Interviewer: What is the target?

Designer: A HAD family hydrolase from Alteromonadales, possibly one domain of it. The binder is a nanobody.

Interviewer: Here is the target: MNLALFDFDGTITTHDTYTKFVLSHTTTFRLICGATILTPFILLYKCKLLPSSLLRILITKTAFKGVKVNTLASRAKKYANEYLPTVMRNEMVEKIKAHQKNGDRVIIVSASLSPYLVHWSSNMGVELICSELEEKDGKFTGTYVNGDCSGKRKVVNIKKHVDLSSFENIIAYGDTKEDLEMLALANIKFYRGVKM

And the starting nanobody: QVQLQESGGGLVQPGGSLRLSCTASESIFGIYLVGWYRQISGKERELVARIYLEGGDEDYSDSVKGRFTITRDNTKNTVYLQMNSLKRGDTAVYYCNALVEDGDQLLDIWGQGTQVTVSS

The two are predicted to dock like this:
């Protein structure tokens, strides 16, 4: 039995789905306040002084802290069912299906957010490890349950989810340096669609 | 193009120590991950230890945790594997591996391997 690990944004999709989700599912007031508060951090990020994972944590908190889960839920499902199919890479969707036909265990490992990604992964019949938004009293707290699922956190979360020694081959697909640690778990690696 | 050269293998008695070196032909600034793998005869290559060059975190397989230590020296473009309390089961060919980002490509670079034999 083989294990297939896929990053989502940029690997399976043609576009970043996290930023679009945030911008289209956040109130105008939160966007303006967030843009004002986060400008210094965005500048640090562009100067390579701030990790993208920390910037995502800050963006997510400003966008969703205190938002009612039910308010976002139907819109997140619509986003997953209607928008995500328009940005899929056909060749990568076919690779997922090929792994499934081969009896391989397929897991998506992504820094993208659980409210929408759970629906996509369920529709595809694949397992999901992602940045899960914490909920309390029917509202988002603005924090993650298991941290931002990028870089080393991907490896930590994968090892909690599966026993890597139980697989004959591990195949991994990624497209950025946030995937390098996940790619290093695999004996068969694809980076930006090219076998390594 | 980056090339990796392993050294420091050899014959050692059980309980002994060896230090493996992996030297890069070019600066390893910008090299992302360096790891040591081993291939025990008749088995598949397995991870031994890995160091994340950003942040300096270290991973070890359970079979070597507490006995082996991975370290690096950027001034010598070298990563070391200190192997203590060696057991006969540690006999293998040890390979150095680096994942290096080169523009839009990711290169998976392997050394030629160095033999470690633990025998009385």
């Amino acid at each position: 039995m083989n294990l297939a690990l896929f990053d989502f944004d940029g690997t399976i999709t043609t576009h970043d789905t996290y930023t679009k989700f945030v911008l289209s599912h956040t109130t105008t007031f939160r966007l303006i306040c967030g843009a004002t508060i986060l400008t210094p951090f965005i500048l640090l990020y562009k100067c390579k002084l701030l990790p993208s994972s920390l910037l995502r944590i800050l963006i997510t908190k400003t966008a969703f802290k205190g938002v009612k889960v039910n308010t976002l839920a139907s819109r997140a499902k619509k986003y997953a069912n209607e928008y995500l199919p328009t940005v899929m890479r056909n060749e990568m969707v076919e690779k997922i299906k090929a792994h499934q036909k081969n009896g391989d265990r397929v897991i998506i490992v992504s820094a993208s957010l659980s409210p929408y990604l759970v629906h996509w992964s369920s529709n595809m019949g694949v397992e999901l490890i992602c940045s899960e938004l914490e909920e309390k009293d029917g509202k988002f707290t603005g924090t993650y349950v298991n941290g931002d699922c990028s870089g080393k956190r991907k490896v930590v979360n994968i090892k909690k989810h599966v026993d890597l020694s139980s697989f004959e081959n591990i195949i991994a697909y990624g497209d950025t340096k946030e995937d390098l640690e996940m790619l290093a778990l695999a004996n068969i690696k694809f980076y930006r669609g090219v076998k390594m | 193009q980056v090339q990796l050269q392993e050294s420091g293998g050899g014959l050692v008695q059980p309980g002994g120590s060896l230090r493996l070196s992996c030297t890069a032909s070019e600066s390893i600034f910008g090299i992302y991950l360096v790891g040591w793998y081993r291939q025990i005869s008749g088995k598949e290559r397995e991870l031994v230890a890995r160091i994340y060059l950003e942040g300096g975190d270290e991973d070890y397989s359970d079979s070597v945790k507490g006995r082996f230590t991975i370290t690096r020296d950027n001034t010598k473009n070298t990563v070391y594997l200190q192997m203590n309390s060696l057991k006969r089961g540690d006999t293998a060919v040890y390979y150095c591996n680096a994942l290096v980002e080169d523009g839009d490509q990711l290169l998976d670079i392997w050394g030629q391997g160095t033999q470690v034999t633990v025998s009385s």

Where is the site?

Designer: Mostly on the target's helices, where Lys152, Lys159, Lys177 and Glu181 accompany nonpolar Leu180 and Ala184. Tyr191 on a strand and Arg192 and Met196 in loops extend it. Numbering is sequential along each chain, rather than by an antibody scheme. Every structure and binding verdict here is computed, not measured.

Interviewer: The binder's Glu54, in CDR2, forms a salt bridge with the target's Lys177. Does Glu54Lys strengthen binding over the start, our working design?

Designer: No, predicted binding weakens, and no reliable pose emerges. The mutation probably turns attraction to Lys177 into repulsion.

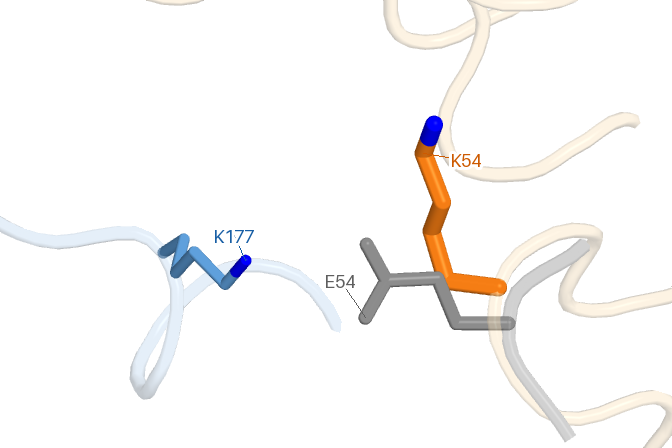
Glu54Lys overlaid on the earlier pose near Lys177, with the old side chain gray, the new one orange and target residues blue. In every panel, a dashed line is a polar contact in that particular model; the text counts only contacts that most of the models share.

Interviewer: The binder's Leu33, in CDR1, rests against the target's Glu181. Weaker or stronger with Leu33Val?

Designer: Weaker, as modelled, with an uncertain placement. Shorter valine may not reach the target in this setting.

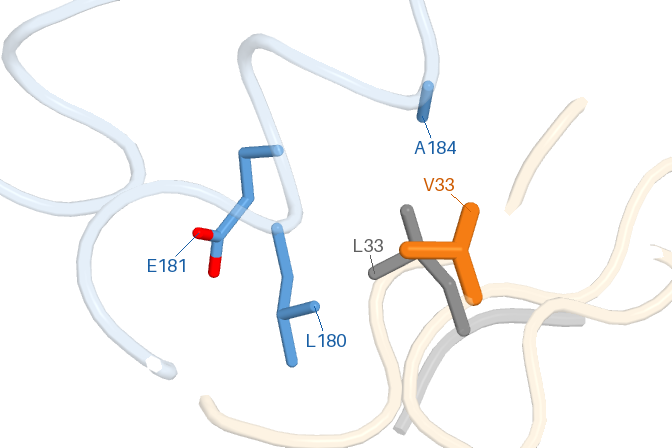
Leu33Val with target Leu180, Glu181 and Ala184.

Interviewer: Next come Tyr32Leu, Glu101Asp and Asp108His. Tyr32 lies against the target's Lys177 and Leu180. In CDR3, Glu101 hydrogen-bonds to Tyr191 and pairs with Arg192, while Asp108 pairs with Lys189 and touches Met196. Does this design bind more or less avidly?

Designer: Less avidly, the prediction says, and it finds no convincing pose. Shortening one acid and removing another could disrupt both salt bridges, but no mutation is isolated.

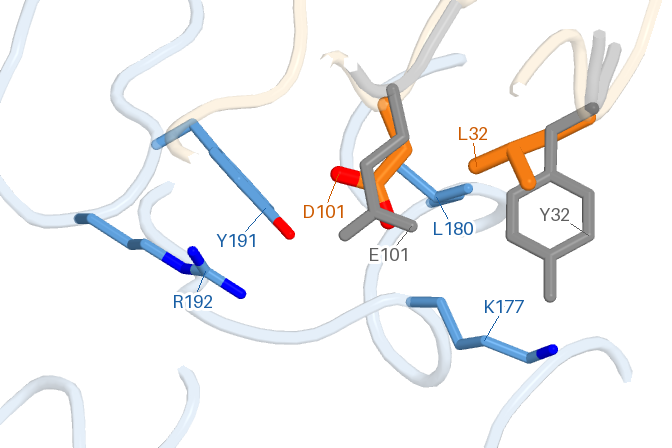
Glu101Asp and Tyr32Leu overlaid on the earlier pose near target Lys177, Leu180, Tyr191 and Arg192.

Interviewer: Leu99, in CDR3, contacts the target's Ala184 and Lys189. With Leu99Trp, plus Leu33Gln and Asp108Phe at positions we've met, is binding tightened or loosened?

Designer: Loosened, by the look of the model, which cannot place it reliably. Two bulky rings might crowd the interface, though any of the three could be responsible.

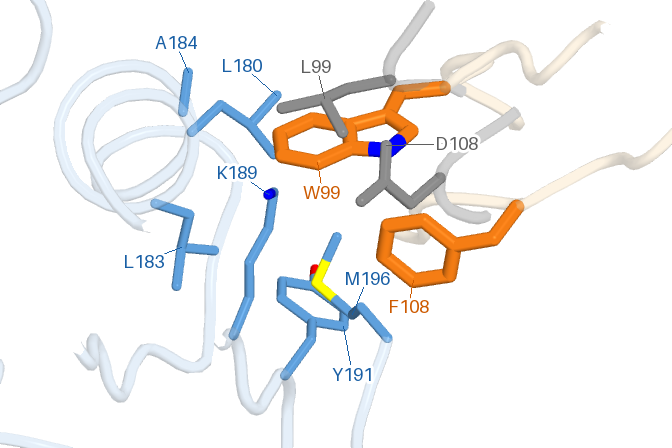
Leu99Trp and Asp108Phe near target Ala184, Lys189 and Met196.

Interviewer: The binder's Tyr52 sits against the target's Lys152 and Glu181, and its Leu106 against Leu180, Tyr191 and Met196. Assess whether Tyr32Trp, Tyr52Glu and Leu106Ser damage binding.

Designer: They do; predicted binding suffers and the pose is unresolved. Serine may give up hydrophobic packing, and glutamate may repel Glu181, but the effects can't be separated.

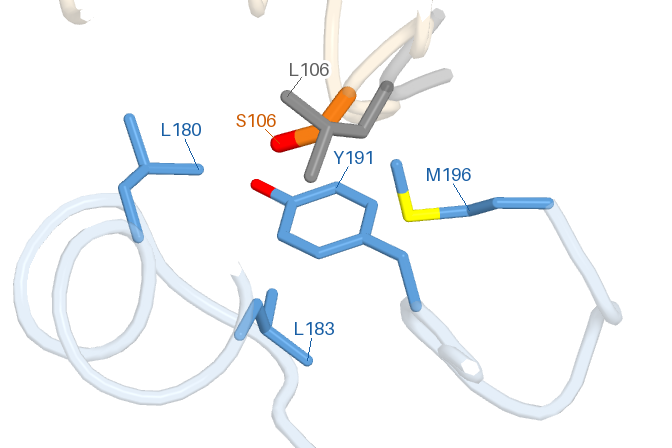
Leu106Ser overlaid on the earlier pose near target Leu180, Tyr191 and Met196.

Interviewer: The binder's Arg50 hydrogen-bonds to the target's Ala184 backbone, while Gly103 and Leu107 only graze Arg192 and Met196, respectively. Are Arg50Gly, Gly103Asn and Leu107Ser a help or a hindrance?

Designer: A predicted hindrance, with no trustworthy pose. Losing arginine's hydrogen bond is one plausible cause among the three changes.

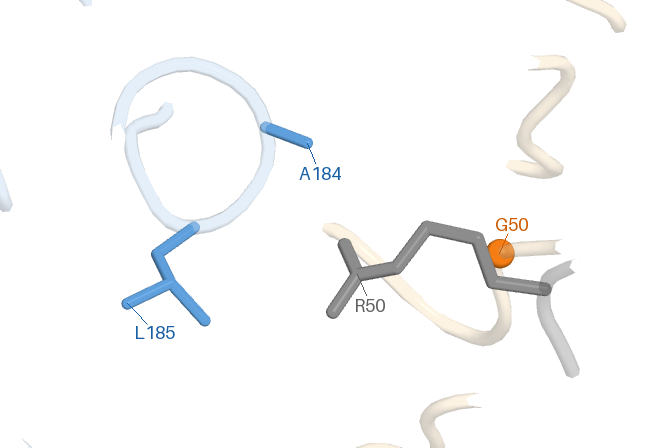
Arg50Gly beside target Ala184 and Leu185.

Interviewer: Leu33Arg, Leu106Ile and Asp108Glu revisit the contacts with the target's Glu181, its patch around Tyr191, and Lys189. Do they bring stronger binding?

Designer: No, computed binding weakens, without a settled pose. Two changes are conservative, so long, charged arginine is a suspect, though an unproven one.

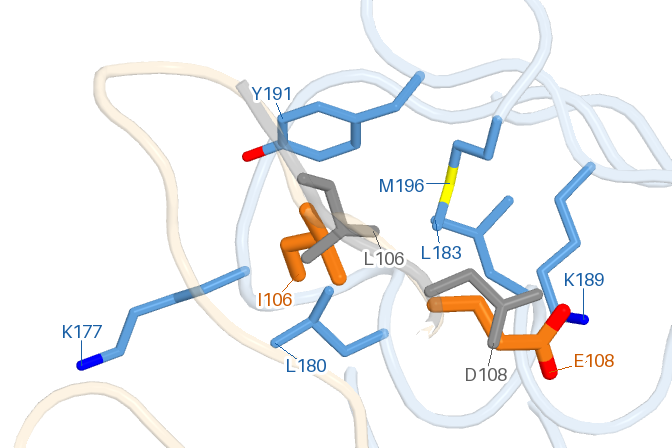
Leu106Ile and Asp108Glu overlaid on the earlier pose near target Leu180, Lys189, Tyr191 and Met196.

Interviewer: Asp59, in CDR2, just brushes the target's Lys159. Weaker or stronger with Asp59Gln, alongside Leu33Val and Leu107Phe?

Designer: Neither; the prediction is about level, though the pose differs. Val33 meets the target's Ala184, Gln59 hydrogen-bonds to Asn187 and the Glu168 backbone, and Phe107 makes no lasting contact. The start remains the working design.

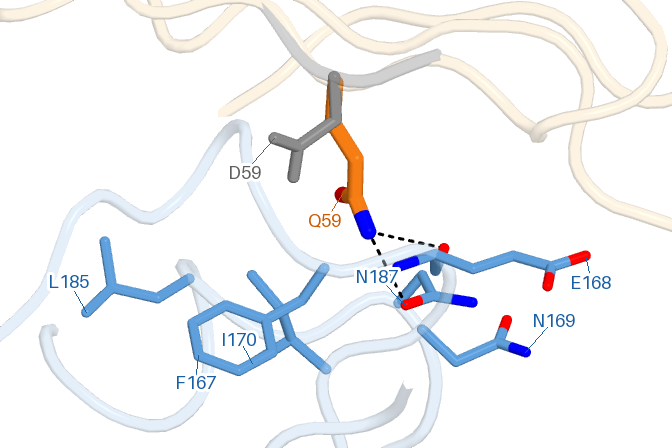
Asp59Gln near target Glu168 and Asn187, with the old binder overlaid on the new pose.

Interviewer: Now Tyr32Ala, Val100Gly and Asp104Glu. Tyr32 covers the target's Lys177 and Leu180, Val100 has no regular partner, and Asp104 holds Arg192 by a salt bridge and a backbone hydrogen bond. More or less avid?

Designer: Far more avid in the prediction, so this becomes the working design. Ala32 and Gly100 graze the target's Leu180, and Glu104 brushes Tyr191 and Arg192. The binder's Glu101 gains packing against Lys177, and Gly103 a backbone hydrogen bond to Arg192. Leu106 trades Leu180 for Lys189, and Asp108 leaves Met196. Smaller side chains may let the loops settle differently, but credit belongs to the trio.

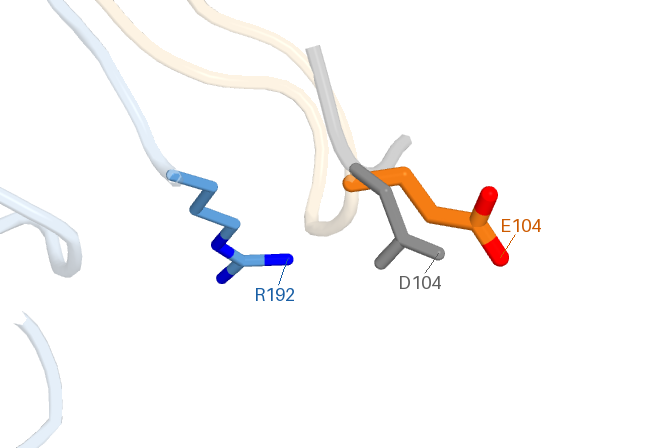
Asp104Glu beside target Arg192.

Interviewer: Ile28, in CDR1, has no lasting target contact. Does Ile28Leu tighten or loosen binding?

Designer: Seemingly neither, as modelled. Leucine makes no lasting contact either, which probably explains it. Ile28 stays.

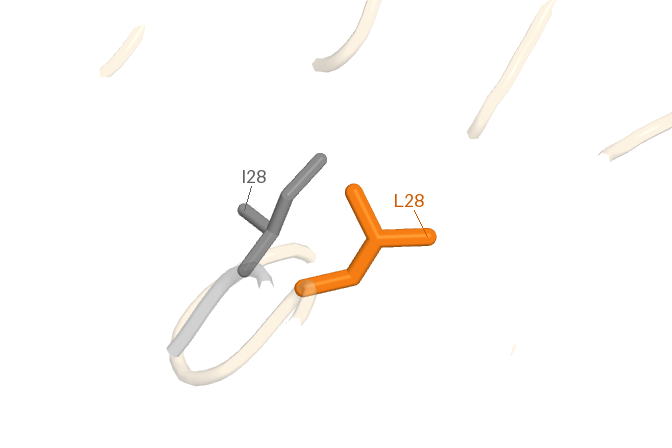
Ile28Leu, with no target residue close enough to draw.

Interviewer: Gly55, in CDR2, also lacks a steady partner. Assess whether Gly55Asp damages binding.

Designer: It doesn't; predicted binding improves, and the mutation joins the working design. Asp55 forms a salt bridge with the target's Lys152, which the binder's Asp57 also engages, and Asp59 gains one with Lys159. Extra negative charge seems to suit these lysines.

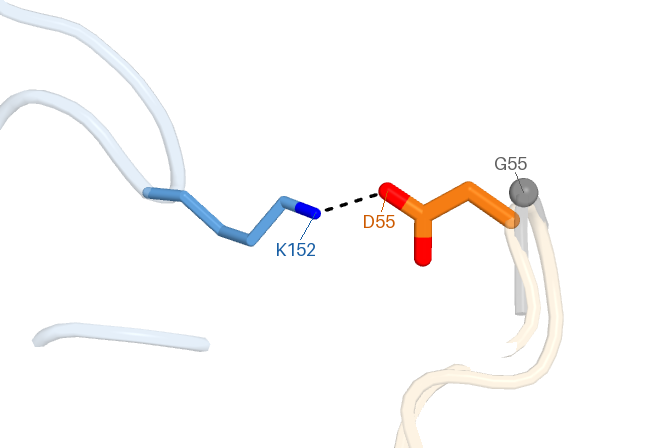
Gly55Asp beside target Lys152.

Interviewer: Tyr52 lies against the target's Lys152 and Glu181. Your verdict on Tyr52Gln?

Designer: A hindrance, by the prediction. Gln52 hydrogen-bonds to Glu181, but the ring's packing goes. The binder's Arg50 also loses its bond to Ala184, and Glu101 a contact with Leu180. A broad aromatic face probably offers more here than one polar bond. Tyr52 stays.

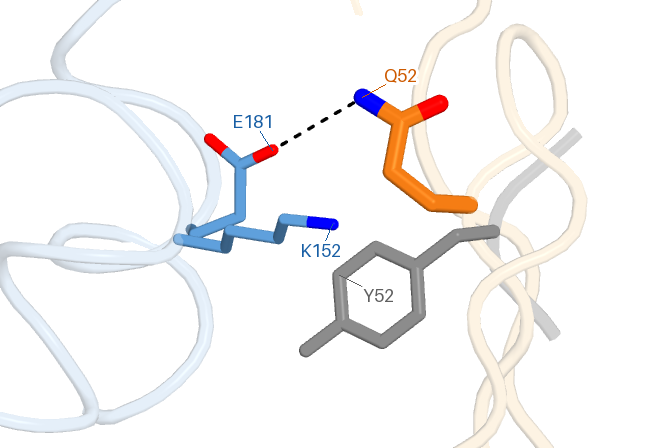
Tyr52Gln with target Lys152 and Glu181.

Interviewer: Leu33 now rests on the target's Leu180. Does Leu33Asp bring stronger binding?

Designer: No, predicted binding weakens sharply, leaving no credible pose. A carboxylate is probably ill suited to nonpolar Leu180 and nearby acidic Glu181.

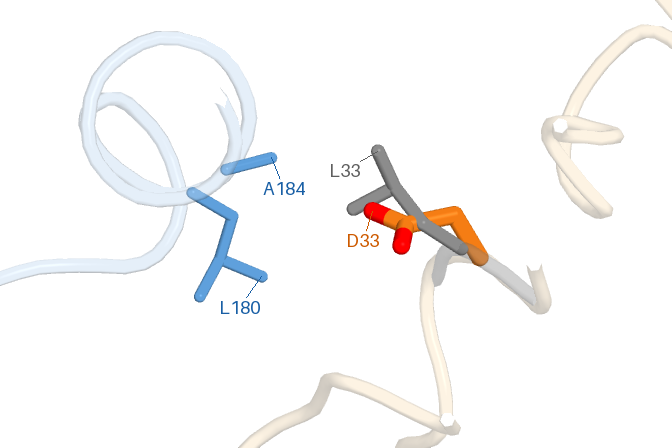
Leu33Asp overlaid on the earlier pose near target Leu180 and Ala184.

Interviewer: And Leu33Val, replacing that same leucine against Leu180: weaker or stronger?

Designer: Stronger, as computed, and it is carried forward. Val33 nestles against the target's Glu181 and Ala184, while the binder's Ala32 settles on Leu180 and Tyr52 reaches Val155. That apparently outweighs Leu99 and Asp108 leaving Lys189, Glu101 leaving Leu180, and Glu54 nearing like-charged Glu181. The same mutation hurts the starting design's prediction, so valine's fit likely depends on the intervening changes.

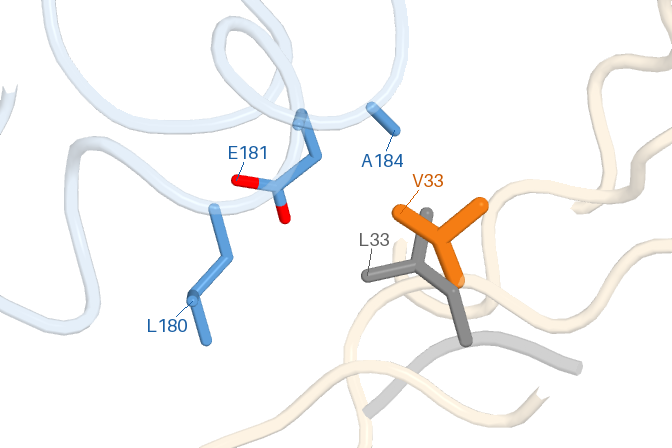
Leu33Val with target Leu180, Glu181 and Ala184.

Interviewer: Asp59 pairs with the target's Lys159. Does Asp59Met bind more or less avidly?

Designer: Far less avidly, in the model. Met59 lies against Lys159 and Leu185, and the binder's Tyr52 gains a hydrogen bond to the Glu181 backbone, but Leu99 loses Leu180. The new contacts probably cannot replace the salt bridge. Glutamine here belongs to a level design earlier, but with other mutations and another pose.

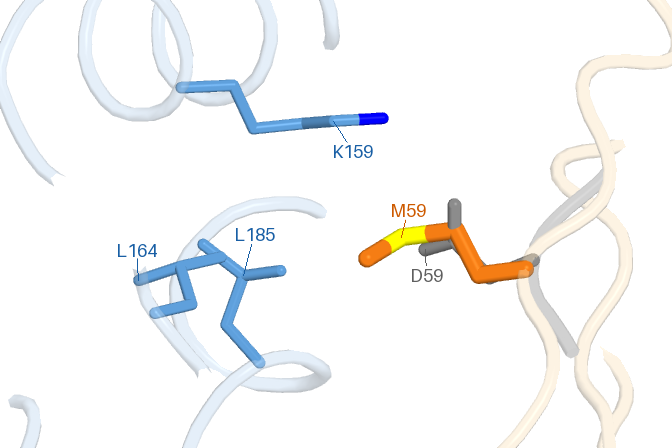
Asp59Met near target Lys159, Leu164 and Leu185.

Interviewer: Which design is best overall?

Designer: The one carrying Tyr32Ala, Leu33Val, Gly55Asp, Val100Gly and Asp104Glu. Its predicted binding far exceeds the start's, with a confidently modelled interface: QVQLQESGGGLVQPGGSLRLSCTASESIFGIAVVGWYRQISGKERELVARIYLEDGDEDYSDSVKGRFTITRDNTKNTVYLQMNSLKRGDTAVYYCNALGEDGEQLLDIWGQGTQVTVSS

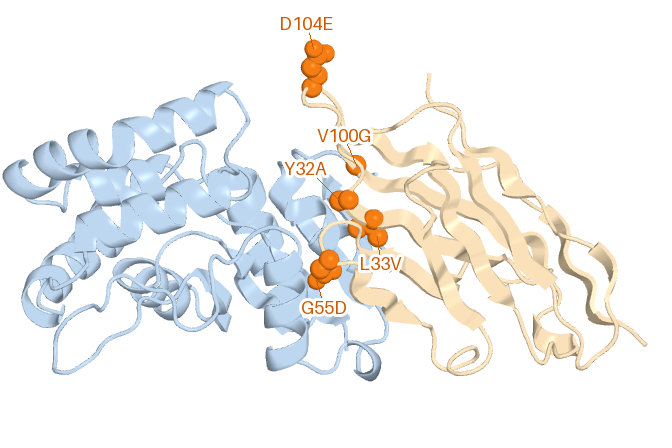
The final complex, target pale blue and binder pale orange, with side chains that differ from the start as orange spheres.

Interviewer: What does this target want from a binder?

Designer: The predictions favor acids facing its lysines: binder Asp55 and Asp57 at Lys152, and Asp59 at Lys159. Around the target's Leu180 and Ala184 they favor compact nonpolar residues, Ala32 and Val33 together, with Leu99 alongside. Position 52 suits an aromatic ring spanning Lys152, Val155 and Glu181, while Arg50 bonds to the Ala184 backbone.

In CDR3, the favored design uses Glu101 to engage the target's Lys177, Tyr191 and Arg192, the Glu104 backbone to hold Arg192, and Leu106 to cover Tyr191 and Met196, though none of these is tested alone. The predictions argue against aspartate at 33, glutamine at 52, methionine at 59 and, at least in the starting design, lysine at 54.